# A helical minibinder against a plant J domain

The starting design is a three-helix minibinder whose second and third helices lie against a J domain-containing protein from flowering plants (Mesangiospermae).

Target sequence: MGADYYKVLGVDRGAGDDDLKKAYRKLAMRWHPDKNSTNKKEAETKFKEISVAYEVARPSLSLCICCQD

Starting binder: MSRARKRRFLRMLRRLDRRIRRLMRIAREHRLSAELMESLTIARMNNGILMEIVSEAREGVPGAISDEETEDGIRANMRYVRGLRAAVRAQQ

Backbone model:
Amino acid sequence: MGADYYKVLGVDRGAGDDDLKKAYRKLAMRWHPDKNSTNKKEAETKFKEISVAYEVARPSLSLCICCQD
Amino acid sequence: MSRARKRRFLRMLRRLDRRIRRLMRIAREHRLSAELMESLTIARMNNGILMEIVSEAREGVPGAISDEETEDGIRANMRYVRGLRAAVRAQQ
């Protein structure tokens, strides 16, 4: 089954592009390592999880191919 | 987001990407800690997603994501990378 990337971002599976971007930005700011100095390692783990979830869930999967470089 | 602001944000993000890639090369060449390399990878991933969000922003339309929130995200990543640069220098 793997992770439910929409659940990780806190949005419905039918969320539009703007909703996905807003969810990512809100969570990225909440868990950004710069904003969580008391638990930086946990914040980095969450930040990576959120970033991966967004990259997979976004509507343009063709951009993931460019990340292979 | 205005056209001028979009260009400014992309310049900031592109410059930051170059800095992150340079730090990653240094960390690799000097065999610095895996933890530091992981942190640099996280910074680069965030920077790339921010570049995508800014590139796709509609000109002249206040989106669901405000310009202020976008700038805050860029600056937070800039501060994070500044700390990583210090860590790279400390491990060299």
């Amino acid at each position: 089954m793997g992770a439910d990337y929409y659940k990780v971002l806190g949005v419905d599976r039918g969320a539009g592009d703007d909703d996905l971007k807003k969810a990512y930005r809100k969570l990225a700011m909440r868990w950004h390592p710069d904003k969580n100095s008391t638990n930086k390692k946990e914040a980095e783990t969450k930040f990576k999880e959120i970033s991966v979830a967004y990259e997979v869930a976004r509507p343009s999967l063709s951009l993931c191919i460019c990340c292979q470089d | 987001m205005s056209r001028a602001r979009k260009r400014r944000f992309l310049r900031m993000l592109r410059r930051l990407d170059r800095r992150i890639r340079r730090l990653m090369r240094i960390a690799r060449e000097h065999r610095l800690s895996a933890e530091l390399m992981e942190s640099l990878t996280i910074a680069r991933m965030n920077n790339g997603i921010l570049m995508e969000i800014v590139s796709e922003a509609r000109e002249g339309v206040p989106g669901a994501i405000s310009d202020e929130e976008t700038e805050d995200g860029i600056r937070a990543n800039m501060r994070y990378v500044r700390g990583l640069r210090a860590a790279v220098r400390a491990q060299q």

On helix 2, binder I42, M45 and I49 rest on a patch that includes target Y24, F47 and V52, while N46 hydrogen-bonds to Y24. Further along, binder E52 and E56 pair with target R58 and K21. Helix 3 covers target H32, P33 and D34, chiefly through N77, R79 and Y80.

All structures and binding outcomes here are computational estimates, and none has been measured. Each trial is compared with the parent sequence, the best design up to that point, and mutations always refer to the binder.

## Trial 1: E52→K

The predicted binding outlook for E52→K is negative. In the parent, E52 forms a salt bridge with target R58 and leans on L63. Lysine would put like charges together, a plausible cost, but the mutant has no reliable pose in which to check this.

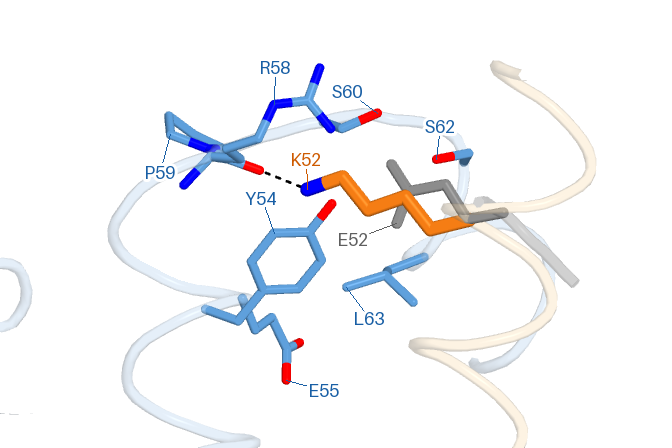
E52→K near target R58 and L63, with the old side chain gray, the new one orange and target residues blue. Here and below, any dashes link polar atoms that lie close in one sampled model; the text goes by what most predictions agree on, which may be fewer bonds.

## Trial 2: N46→Y

Honestly, the N46→Y mutant looks like a large improvement in predicted binding. Asparagine, midway along helix 2, hydrogen-bonds to target Y24 and touches F47. Tyrosine gives up that bond but nestles among target A28, M29, H32, P33 and F47, hydrogen-bonding to the backbone of A28, W31 and H32. Its ring probably fills space that asparagine leaves empty, with the hydroxyl anchoring the far end. This becomes the parent sequence.

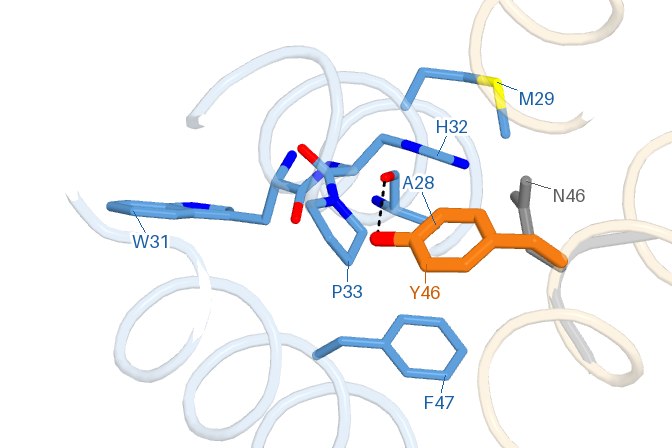
N46→Y among target A28, M29, W31, H32, P33 and F47, with the old binder laid onto the new pose.

## Trial 3: S39→E, L50→Q and R79→H

Following S39→E, L50→Q and R79→H, the binder is expected to hold the target far less tightly. S39 hydrogen-bonds to target E44, whereas glutamate brings a like charge beside it, despite pairing with K40. Q50 loses leucine's contact with target M29, and H79 reduces the salt bridge with target D34 to a hydrogen bond. The pose shifts and binder Y46 loses its backbone bonds, though no single mutation can be blamed.

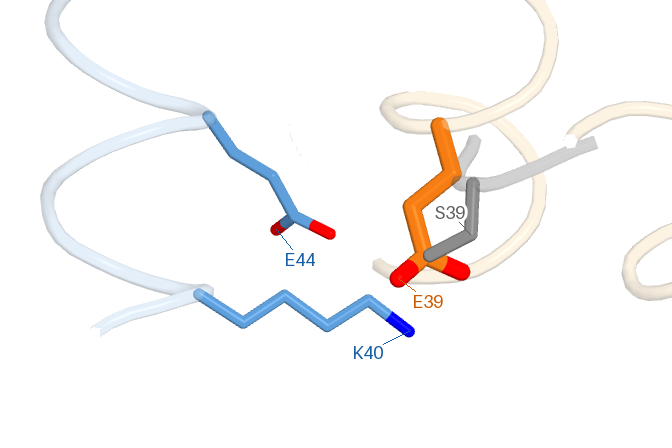
S39→E beside target K40 and E44.

## Trial 4: E35→Q

The E35→Q change seems to do nothing to predicted binding. Glutamine loses the helix 2 salt bridge to target K41 and finds no steady replacement. That pair appears dispensable, as solvent-exposed ion pairs often are. The parent stays.

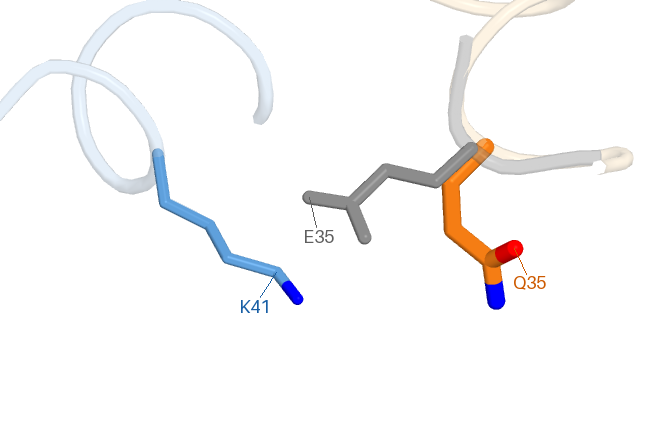
E35→Q near target K41.

## Trial 5: E35→W, E38→R and E69→P

Between the parent and the E35→W, E38→R, E69→P variant, the predicted better binder is the parent, by a wide margin. Salt bridges from E35 to target K41 and from E38 to target K48 both disappear. P69 only grazes target M29, and the binder's loop loses contacts with target K22 and K26. Since the K41 pair was expendable alone, suspicion falls on arginine facing lysine, proline disturbing helix 3, or tryptophan's bulk.

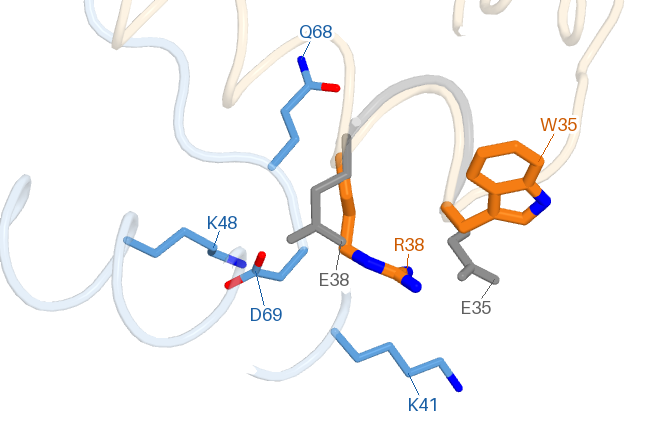
E38→R and E35→W with target K41 and K48.

## Trial 6: D17→R, N47→D and I53→M

For D17→R, N47→D and I53→M together, the computed outlook is positive. Positions 17 and 47 have no steady target contact before or after, and M53 lies against target R25 as isoleucine did. Binder Y46 even loses its bond to the target W31 backbone. Flexible methionine may fit the arginine better, but the contacts do not explain the gain. All three mutations pass into the parent sequence.

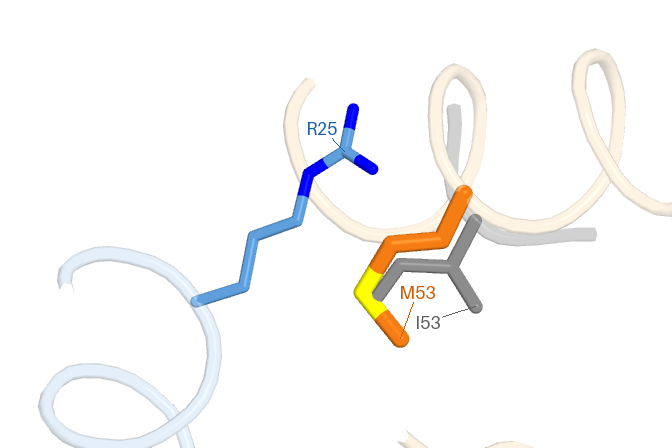
I53→M against target R25.

## Trial 7: E38→D

The E38→D mutant looks like a wash in the predictions. Aspartate is a methylene shorter but keeps the salt bridge with target K48, presumably because the lysine can flex to meet it. The parent retains E38.

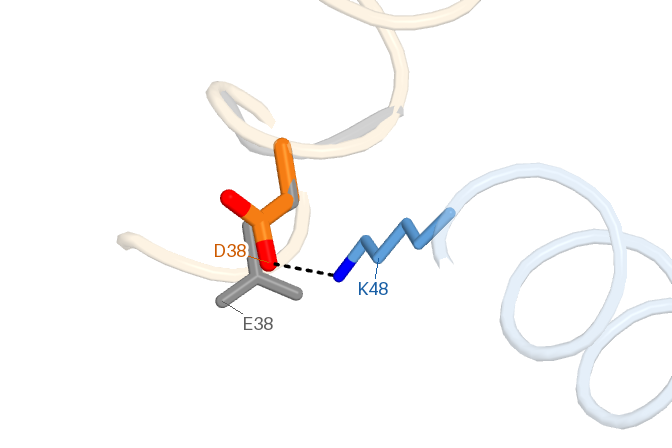
E38→D beside target K48.

## Trial 8: E38→D, A64→D and E69→D

With E38→D, A64→D and E69→D, the binder should, by prediction, hold about as tightly as the parent. D38 again pairs with target K48, and D69 merely brushes target K35. In the loop, D64 adds a salt bridge to alanine's existing contact with target K22. The cost of shedding water may offset that attraction, and none of these is kept.

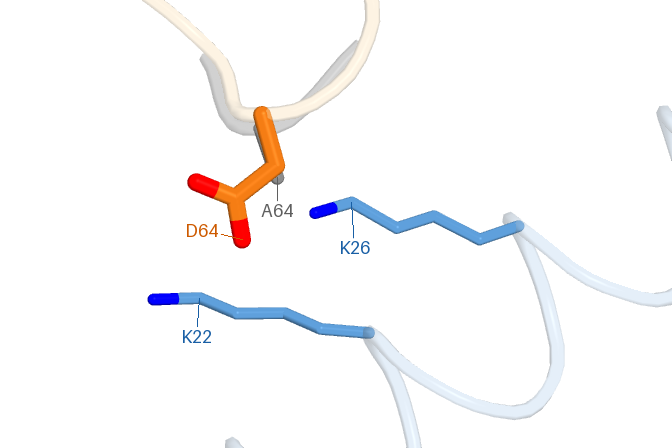
A64→D near target K22 and K26.

## Trial 9: M45→L, Y46→H and A64→E

The combination of M45→L, Y46→H and A64→E seems to hurt modelled binding badly. Histidine hydrogen-bonds to target Y24, as the original asparagine did, and still touches F47, but abandons tyrosine's backbone bonds and its packing from A28 to P33. The pose shifts, with residue 45 moving from target F47 to S51 and E55. New salt bridges from E64 to target K22 and K26 do not rescue it. Losing tyrosine is the likeliest cause, though it is not isolated here.

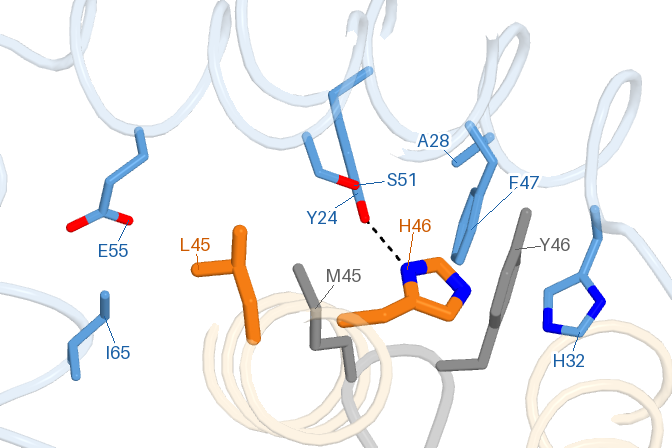
Y46→H and M45→L with target Y24, A28, H32, F47, S51 and E55.

## Trial 10: Q91→E

Of the parent and the Q91→E variant, neither is predicted to be the better binder. This position ends helix 3, and neither side chain steadily touches the target, so the added charge has no evident partner. Q91 stays.

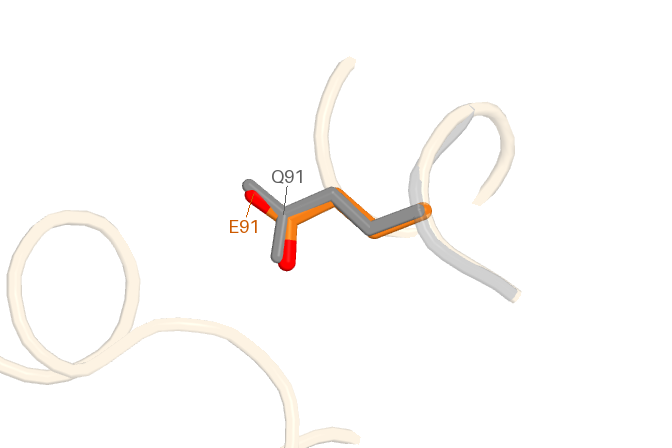
Q91→E, with no target residue close enough to draw.

## Trial 11: E29→R, E68→D and M78→Q

The predicted outlook for E29→R, E68→D and M78→Q is neutral. Position 29 on helix 1 and positions 68 and 78 on helix 3 lack steady target contacts in both designs. That probably explains why even a charge reversal is tolerated. The parent is unchanged.

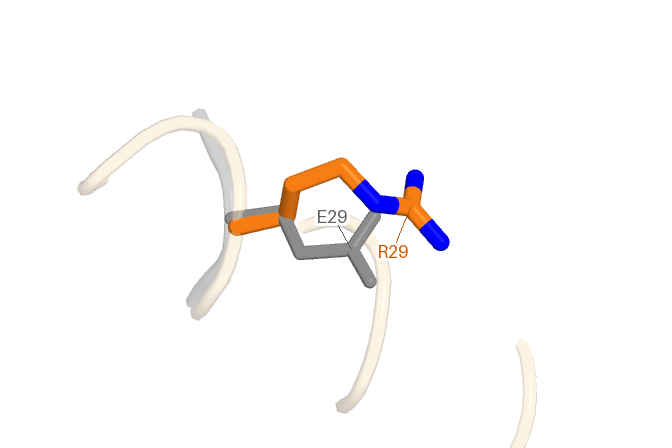
E29→R, with no target residue within drawing range.

## Trial 12: I42→H, Y46→I and G73→F

Frankly, the I42→H, Y46→I, G73→F mutant looks like a large step backward in computed binding. I46 still touches target H32 and F47, but has neither the reach nor the hydroxyl for tyrosine's backbone bonds. H42 keeps isoleucine's contacts with target E44 and F47 using a more polar group. F73 adds packing against target M29, H32 and K35, while binder A76 loses H32. Added bulk apparently cannot replace the tyrosine, although all three mutations may contribute.

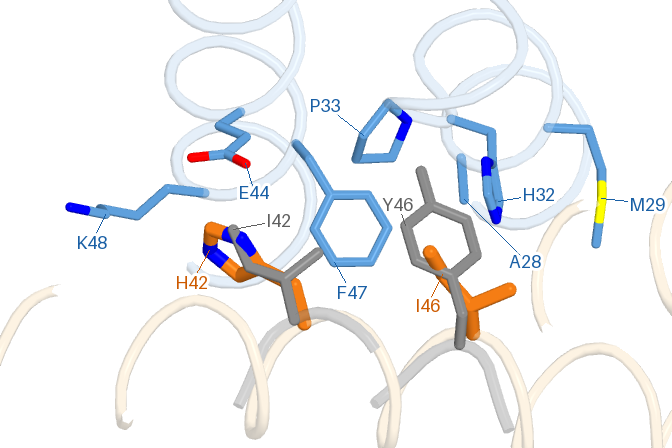
Y46→I and I42→H among target A28, M29, H32, P33, E44 and F47.

## Trial 13: E35→I, E52→K and R79→M

After E35→I, E52→K and R79→M, the binder is predicted to bind less tightly. Each mutation trades a salt bridge for a glancing contact: position 35 with target K41, 52 with R25, and 79 with D34. The partner of E52 is now R25 rather than R58, but is still an arginine. As in trial 1, charge reversal there is a reasonable suspect.

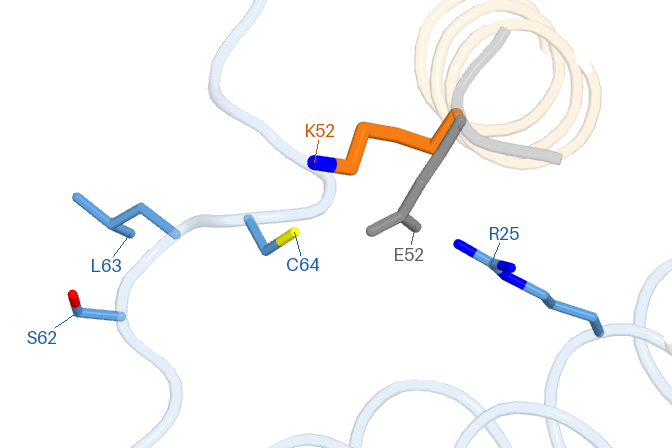
E52→K near target R25 and L63.

## Trial 14: R17→A, R21→H and I49→T

The R17→A, R21→H and I49→T changes seem to hurt predicted binding severely. The helix 1 positions have no steady target contact either way. I49 sits against target Y24 and F47, whereas threonine hydrogen-bonds to Y24 and loses F47. Binder Y46, a turn away, loses its backbone bonds and its contact with target P33. Isoleucine may help seat the tyrosine, though indirect effects from helix 1 remain possible.

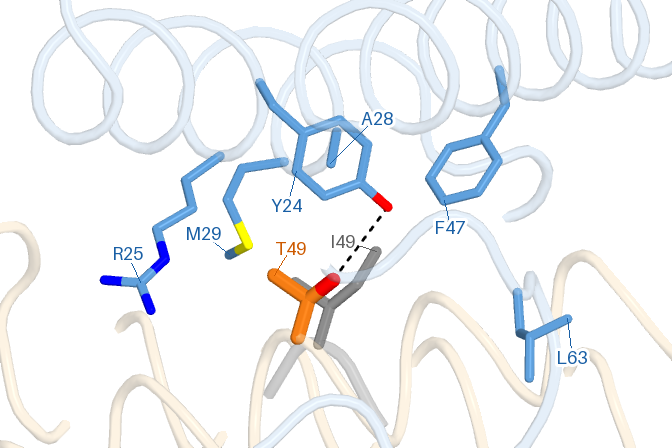
I49→T near target Y24, R25 and F47.

## Trial 15: I42→M, E56→D and N77→E

Of the parent and the I42→M, E56→D, N77→E variant, the parent is the better predicted binder. M42 adds target P33 to its contacts, and D56 keeps the salt bridges with target K21 and R25. E77 still hydrogen-bonds to target H32 but no longer packs against it. Meanwhile, binder S39 and Y80 both lose their hydrogen bonds to target E44, and binder E38 comes close to that like charge. This disturbance around E44 may account for the decline.

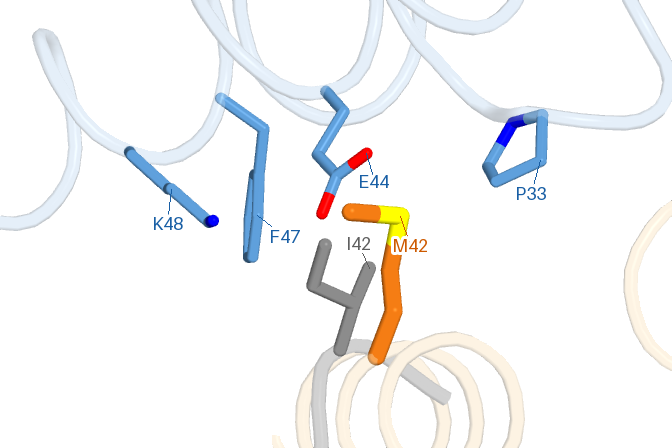
I42→M among target P33, E44, F47 and K48.

## Trial 16: I65→V

For I65→V, the modelled outlook is neutral. The smaller loop residue stays against target R25 and exchanges K26 for M29. Either branched side chain seems adequate for this surface, and the parent keeps isoleucine.

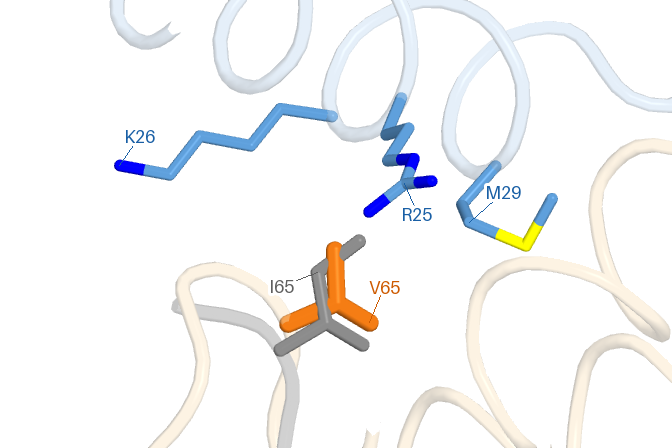
I65→V with target R25, K26 and M29.

## Trial 17: R21→K, L50→Y and E56→D

The R21→K, L50→Y, E56→D mutant looks like a wash in predicted binding. Y50 touches target M29 as leucine does, and D56 still pairs with target K21 and R25. The binder's own K21 gains a backbone hydrogen bond to the target's terminal D69, while the binder's loop loses contacts with target K22 and R25, and Y46 loses target M29. Gains and losses may cancel, and the parent stands.

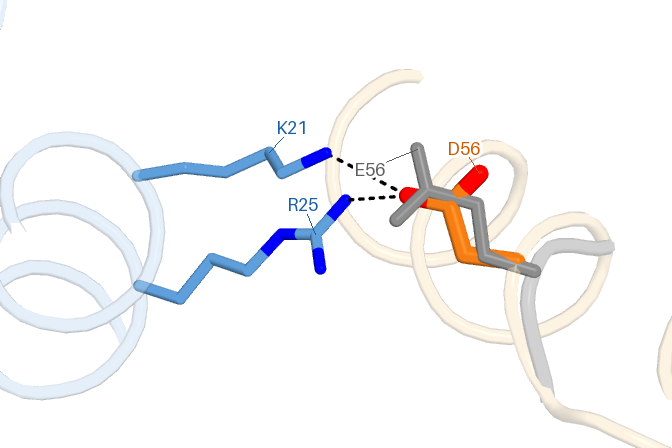
E56→D beside target K21 and R25.

## Trial 18: R44→Q

Following R44→Q, the binder is expected to bind about as tightly as the parent. Although on helix 2, neither side chain makes steady target contact. Binder I65 slips off target R25 without evident cost, and the mutation is not kept.

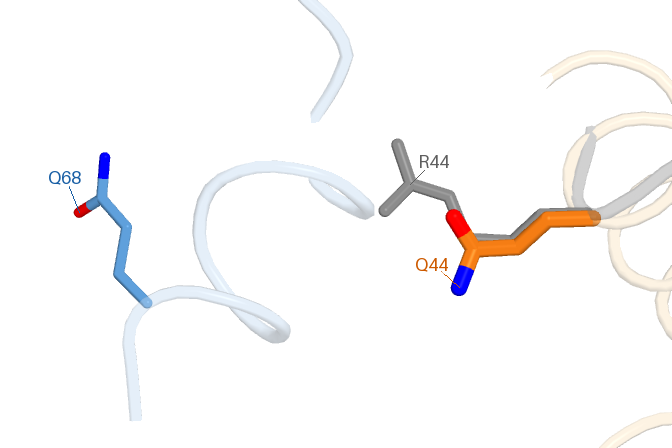
R44→Q with target Q68.

## The resulting design and what the target favors

The best design is the trial 6 sequence, carrying D17→R, N46→Y, N47→D and I53→M. It has a confidently modelled interface and is predicted to bind far better than the start.

Final binder: MSRARKRRFLRMLRRLRRRIRRLMRIAREHRLSAELMESLTIARMYDGILMEMVSEAREGVPGAISDEETEDGIRANMRYVRGLRAAVRAQQ

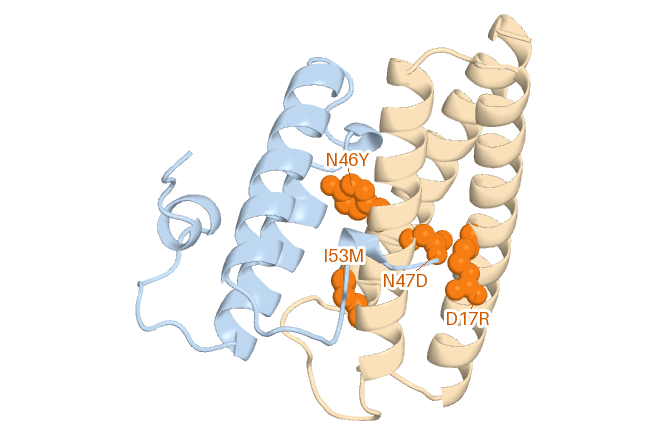
The final complex, with the target pale blue, the binder pale orange and side chains that differ from the start as orange spheres.

Above all, the predictions favor tyrosine at binder position 46, its ring against target M29, P33 and F47 and its hydroxyl available to the backbone of A28 and H32. Around it they favor nonpolar side chains at 42, 45, 49 and 50, covering target Y24, M29 and F47, with M53 against R25.

At the rim, the models favor acids at binder 38, 52 and 56, facing target K48, R25 and K21; aspartate appears acceptable at 38 and 56. They also favor keeping binder S39 and Y80 bonded to target E44, N77 against H32, and R79 paired with D34. Much of this comes from combined mutations, so individual contributions are uncertain.

The predictions argue against replacing Y46, making its neighbors polar, or placing like charges opposite target E44 and the basic rim. Extra salt bridges from the loop and most changes away from the interface bring no computed advantage.